Minibinder mutations against an Arthrobacter DUF222 protein

The target is a DUF222 domain-containing protein from an unclassified Arthrobacter, possibly just one domain of it.

Target sequence: MTIDNDDANLPAQLDSHGVDDSAEVSRSWDHIGAIIVDAALQRRQNYHATVRPRVVALIEAWPDAATTSGFRRHLDTGTLSDVIDWPSPGRLAQVEDMTRVFESQGIETVAELRGALGDHASRAVLREALGAVRHVSPKTLDYIDTLSGVSTGGAVEE

Starting binder sequence: GLTEEEIERLYRSGQLADLYEDYLRRAAATDPEARRAYRRRPPLTDEEDDAEIAAFFRERYLRR

Predicted starting complex, target first:
Amino acid sequence: MTIDNDDANLPAQLDSHGVDDSAEVSRSWDHIGAIIVDAALQRRQNYHATVRPRVVALIEAWPDAATTSGFRRHLDTGTLSDVIDWPSPGRLAQVEDMTRVFESQGIETVAELRGALGDHASRAVLREALGAVRHVSPKTLDYIDTLSGVSTGGAVEE
Amino acid sequence: GLTEEEIERLYRSGQLADLYEDYLRRAAATDPEARRAYRRRPPLTDEEDDAEIAAFFRERYLRR
Repeated sequence: MTIDNDDANLPAQLDSHGVDDSAEVSRSWDHIGAIIVDAALQRRQNYHATVRPRVVALIEAWPDAATTSGFRRHLDTGTLSDVIDWPSPGRLAQVEDMTRVFESQGIETVAELRGALGDHASRAVLREALGAVRHVSPKTLDYIDTLSGVSTGGAVEE
Repeated sequence: GLTEEEIERLYRSGQLADLYEDYLRRAAATDPEARRAYRRRPPLTDEEDDAEIAAFFRERYLRR
């Protein structure tokens, strides 16, 4: 692909004054369900008007979905579409598939997710598994770093 | 230059969608009307989402 020079300058301008101009907005959550839903919904959506309200609604409705097993319990009720006001099955399926990856990797808490993303070997395994989920791109994987609170120091374990 | 098979792979991996997102964010950064349109984007059905990505790619990369 041939999107080199323009990409180098764009993120700083967009992050500061483009579409995400809010001082109270945080892009990290201490809630597994919130991380997964935010990652699934954020693509090509206004974060402040569309994504964040739906993620907040999830957290308020399902506080015990802060863990993978808690989120799984709620997902099995079949009510996610109603809770986050998102009827389209594609992104809901992506949420289900990412949850299965967290389950298969033994990730229960945000601290455990951060640990897995911060350890060189487990990070590679987790990102490969998540990247196999339909429509989960390298940019989505990098965004999950932000959502989980992984720092540059966490990414460099040694 | 891309084959239909290559386009499908890039679509399934989310990479075409990423290119479209980069376009939308760049437009919103420099054009107040584009910024307002981006802020007012509704949640899309899967069909609408696919159609927008396909239209963007056709317009930019498959034009004659």

All structures and outcomes here come from computation, and none is measured in an assay.

The first design carries D18N in binder helix 2, where D18 hydrogen bonds to target S137 and rests against K139. D18N probably impairs binding, and the variant cannot be placed reliably on the target. Asparagine keeps the size but drops the charge, which may matter next to a lysine.

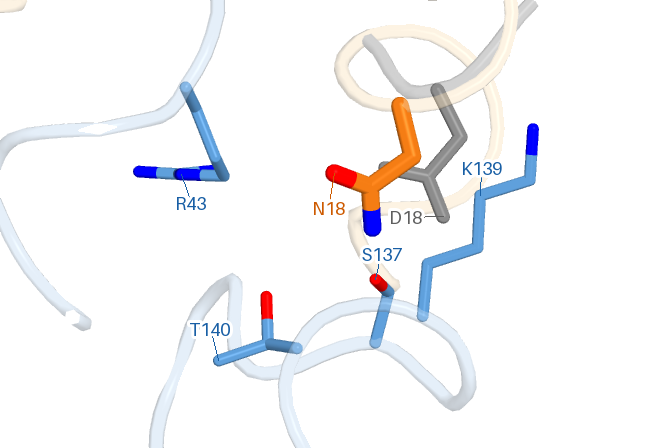
D18N laid onto the parent's pose, with the old side chain in gray, the new one in orange and target R43, S137, K139 and T140 in blue. These views use one predicted model apiece and draw its polar contacts as dashes; the discussion ignores those that don't recur across predictions.

S13D changes a helix 1 serine that grazes target H135, V136 and S137. Compared with the parent sequence, this binder shows a predicted loss of affinity. Its placement is uncertain, and the serine's faint contacts do not explain why.

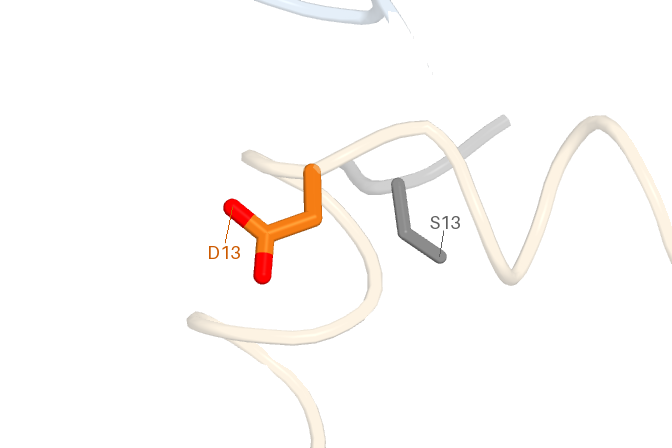
S13D, with no target residue close enough to draw.

Y11H, also in helix 1, replaces a tyrosine that lies against target H135 and hydrogen bonds to it through the backbone. Modelling places Y11H far above the parent sequence, and it is carried forward. H11 only brushes H135, but the binder shifts: its E21 forms a salt bridge with target R44, its D46 settles against target S88 and R91, and its P43 leaves target W86. The smaller ring may allow a better overall seating.

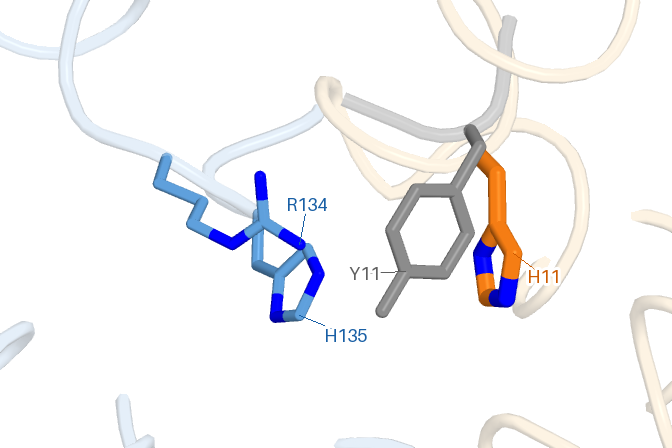
Y11H with target R134 and H135.

The next design combines R26A and D49E. R26 in helix 2 touches target L10, while D49 in helix 4 forms salt bridges with target R43 and R44. Predicted binding goes down sharply, and no dependable pose emerges. A longer acid may fit the arginines poorly, but the loss of R26 could also be responsible.

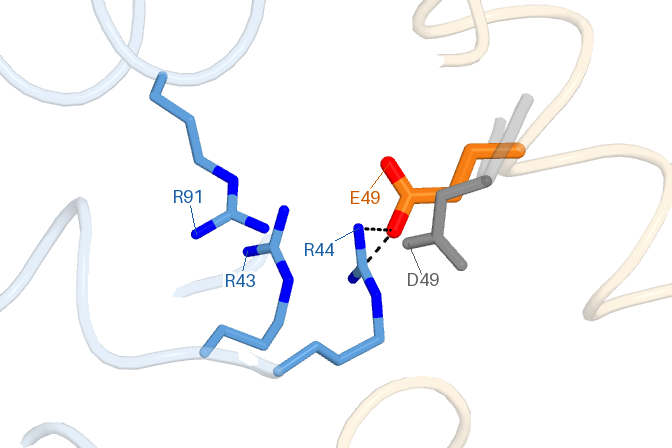
D49E with target R43, R44 and R91.

L16K and L19Y both fall in helix 2, where L16 has no lasting target contact and L19 leans on target I3. The computed call on the pair is strongly unfavorable, with no trustworthy placement. A new charge or a bulkier ring could disturb a hydrophobic patch, though the two effects cannot be separated.

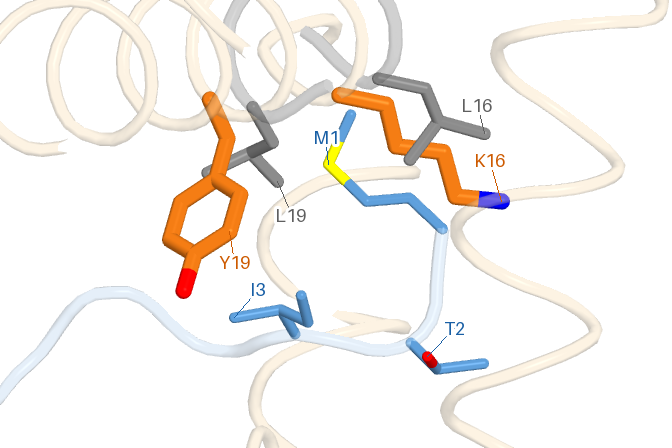
L19Y and L16K with target M1, T2 and I3.

D18S returns to the aspartate that meets target S137 and K139. In this variant the modelled interaction is greatly weakened, and the pose is unresolved. Serine, like asparagine, can hydrogen bond but is neutral, which suggests that polarity alone is not enough here.

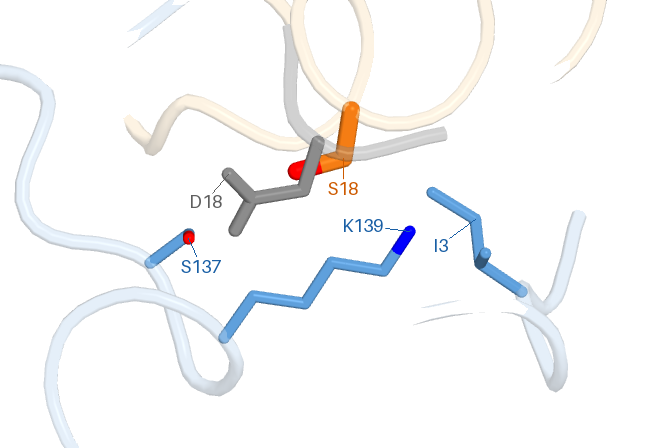
D18S with target I3, S137 and K139.

Y38L replaces a helix 3 tyrosine that sits against target V19. The mutation probably impairs binding. L38 makes no consistent target contact, and as the binder moves, its E21 loses the salt bridge to target R44. The tyrosine may help hold the binder in position.

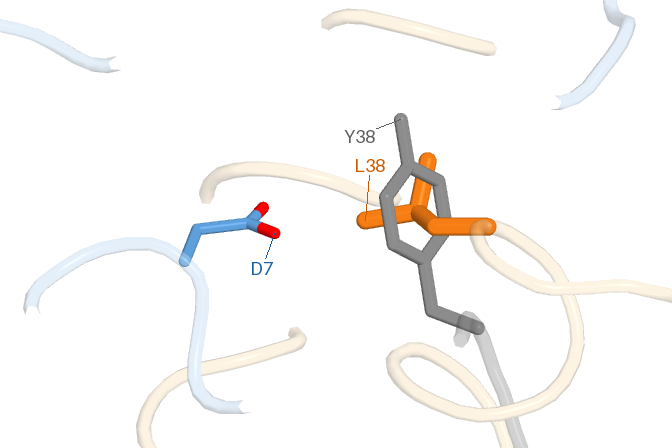
Y38L with target D7, the old binder laid onto the new pose.

R12K alters a helix 1 arginine that shares a backbone hydrogen bond with target H135 and lies near the like-charged R134. Relative to the parent sequence, predicted affinity is essentially unchanged, and the mutation is not kept. The pose shifts and binder E52 loses a salt bridge to target R44, but K12 retains the bond to H135, as expected for a main-chain contact.

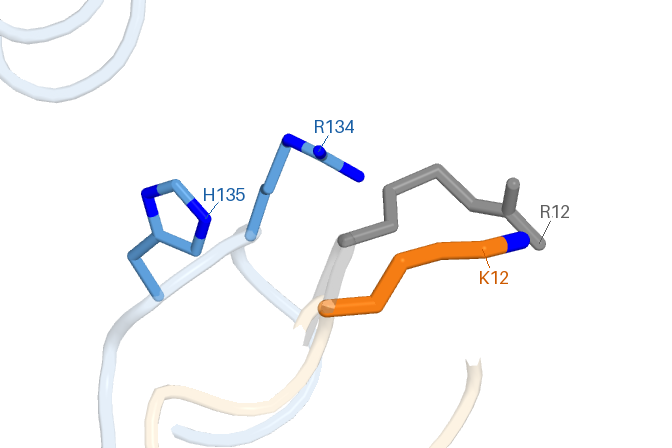
R12K with target R134 and H135.

D18E lengthens the acid beside target S137 and K139, and comes with F57L, which removes a helix 4 ring touching target I3. The prediction puts this design far below the parent sequence, without a credible pose. Glutamate keeps the charge, so aspartate's short reach may matter too, unless F57L accounts for the loss.

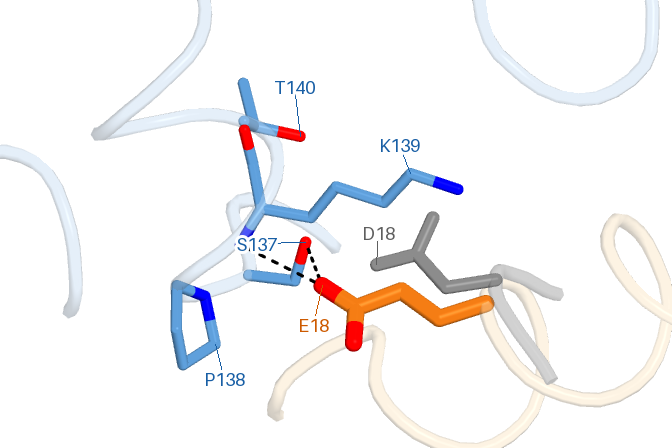
D18E with target S137, P138, K139 and T140.

L10R and L16N replace leucines in helices 1 and 2, neither in regular contact with the target. Binding is expected to go down. The new residues make no regular contact either. In the shifted pose, binder H11 and R39 gain backbone hydrogen bonds to target H135 and N46, and binder R25 meets target V19, but binder D46 no longer nestles against target R91. The leucines may support the binder's own fold.

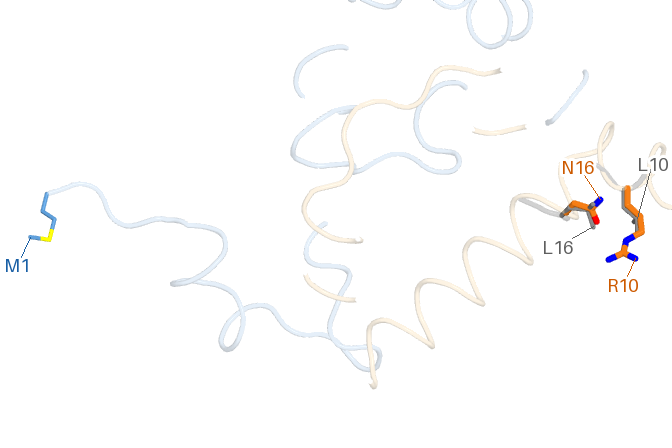
L10R and L16N with target M1.

D46A removes a helix 4 carboxylate that lies against target S88 and engages R91 through both a salt bridge and a hydrogen bond to its backbone. The modelled verdict is strongly unfavorable, and the binder finds no reliable position. Alanine's methyl group can make neither bond, so this likely removes an anchor.

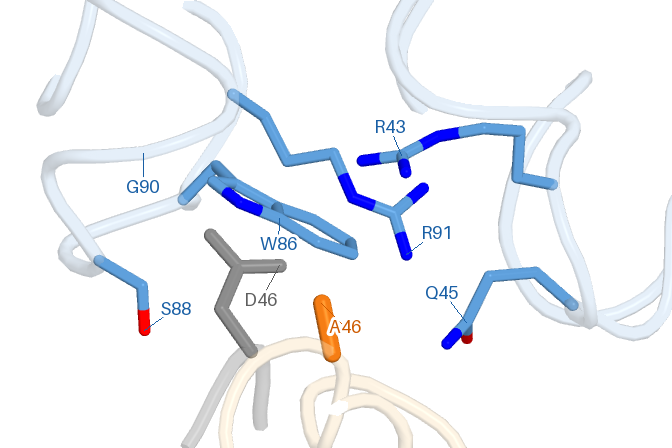
D46A with target R43, Q45, W86, S88, G90 and R91.

R12K appears again, now with A17Y. R12 bonds to the backbone of target H135, and A17 in helix 2 touches target R43 and R44. The predicted interaction is greatly strengthened, and both mutations enter the parent sequence. K12 keeps its bond, while Y17 lies along R43 and R44 and also reaches H135. With the change in pose, binder R39 gains a backbone hydrogen bond to target N46, and binder D46 sits less snugly against target S88 and R91. Since R12K alone is neutral, the gain probably comes from Y17, whose flat ring suits arginine and histidine side chains.

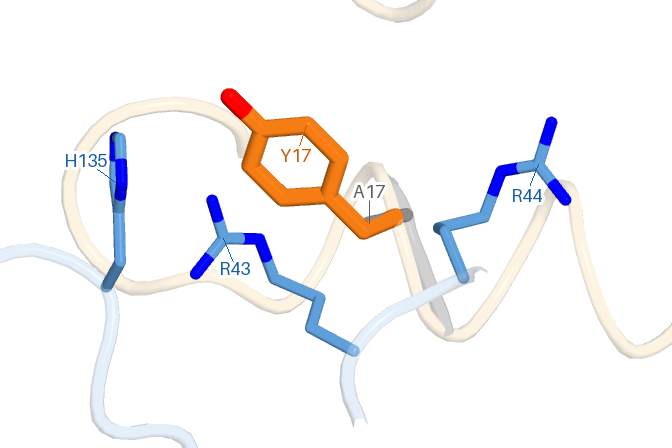
A17Y with target R43, R44 and H135, the old binder laid onto the new pose.

The following design pairs Y38L with E59R in helix 4. Neither Y38 nor E59 keeps up a target contact in this parent sequence. The pair probably impairs binding severely. Neither replacement engages the target, but the pose changes. Binder D46 gains contacts with target S88 and G90, while binder R39, P43 and L44 lose theirs with target N46, T50 and Q45, respectively. The damage appears indirect and could come from either mutation.

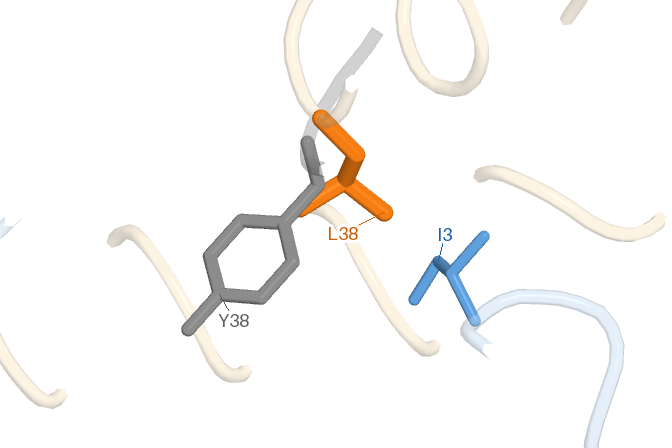
Y38L with target I3.

D22W and D46E are tested together. D22 in helix 2 skims target K139, and D46 forms salt bridges with target R43 and R91 and a hydrogen bond to S88. Against the parent sequence, this binder shows a large predicted loss of affinity. W22 just reaches target D7. E46 keeps the R91 bridge and touches S88 and G90, but loses the R43 bridge and the S88 hydrogen bond. Binder L44 also loses its bond to target Q45 as the pose moves. Glutamate may be too long for this site, though D22W could contribute.

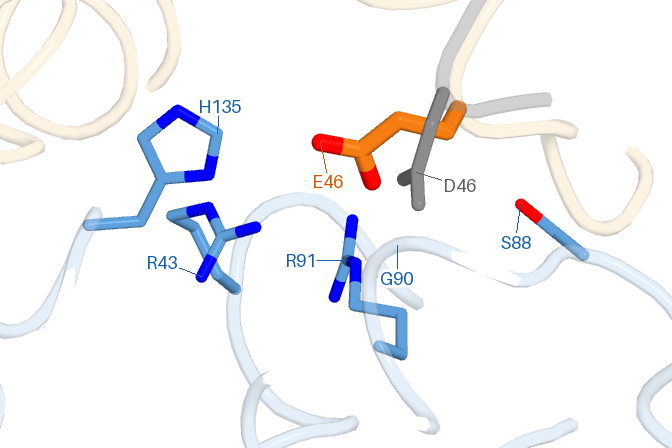
D46E with target R43, S88, G90, R91 and H135.

Y38L is then tried alone on the current parent sequence, where Y38 has no persistent target contact. It is computed to fall far below the parent. L38 also stays clear of the target, yet the binder shifts, breaking its E21 salt bridge to target R44 and its R39 backbone bond to target N46. Every design with Y38L fares worse, suggesting that the tyrosine shapes the binding surface indirectly.

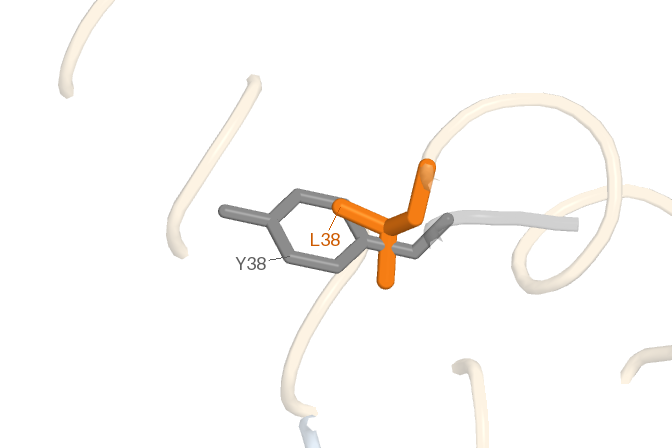
Y38L, with no target residue near enough to show.

G1P and A29E change the binder's N-terminus and helix 2, at positions with no stable target contact. Predicted binding stays put, and the parent sequence is retained. P1 remains unengaged and E29 only grazes target H17, consistent with both lying outside the main interface.

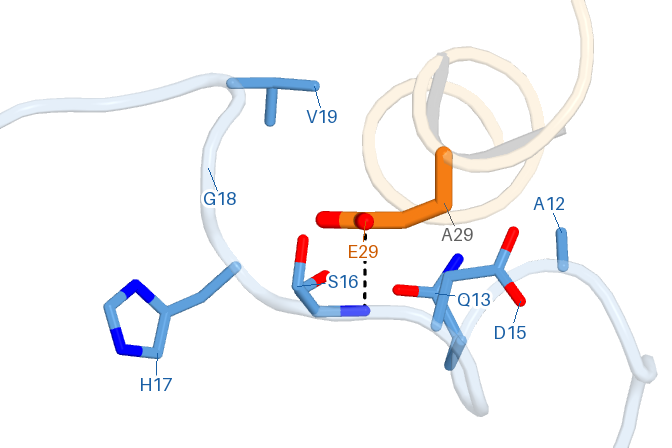
A29E with target A12, Q13 and D15 through V19, the old binder laid onto the new pose.

The best design overall carries Y11H, R12K and A17Y. It is predicted to bind far better than the starting binder, with a confidently modelled interface.

Final binder sequence: GLTEEEIERLHKSGQLYDLYEDYLRRAAATDPEARRAYRRRPPLTDEEDDAEIAAFFRERYLRR

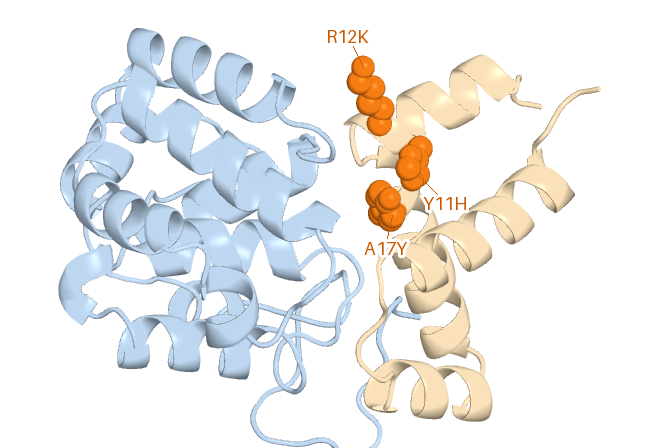
The final complex, with the target in pale blue, the binder in pale orange and the side chains that differ from the start as orange spheres.

The predictions favor a binder that meets this target's basic surface with well-placed acids. Binder D46 pairs with target R43 and R91, binder E21 and D49 pair with target R44, and binder D18 sits by target S137 and K139. Aspartate is preferred at 18 and 46, where neutral replacements fare badly. Glutamate at 18, 46 or 49 also looks risky, though it is only tested alongside other mutations.

Aromatic rings suit the target's arginines, with binder Y17 spanning R43, R44 and H135, and binder Y20 lying against R44. Histidine is favored over tyrosine at binder position 11. Position 12 bonds through its backbone and accepts lysine or arginine. The predictions argue against aspartate at 13 and leucine at 38, and suggest caution with polar replacements for the binder's leucines, since even residues with little target contact can affect how the binder sits.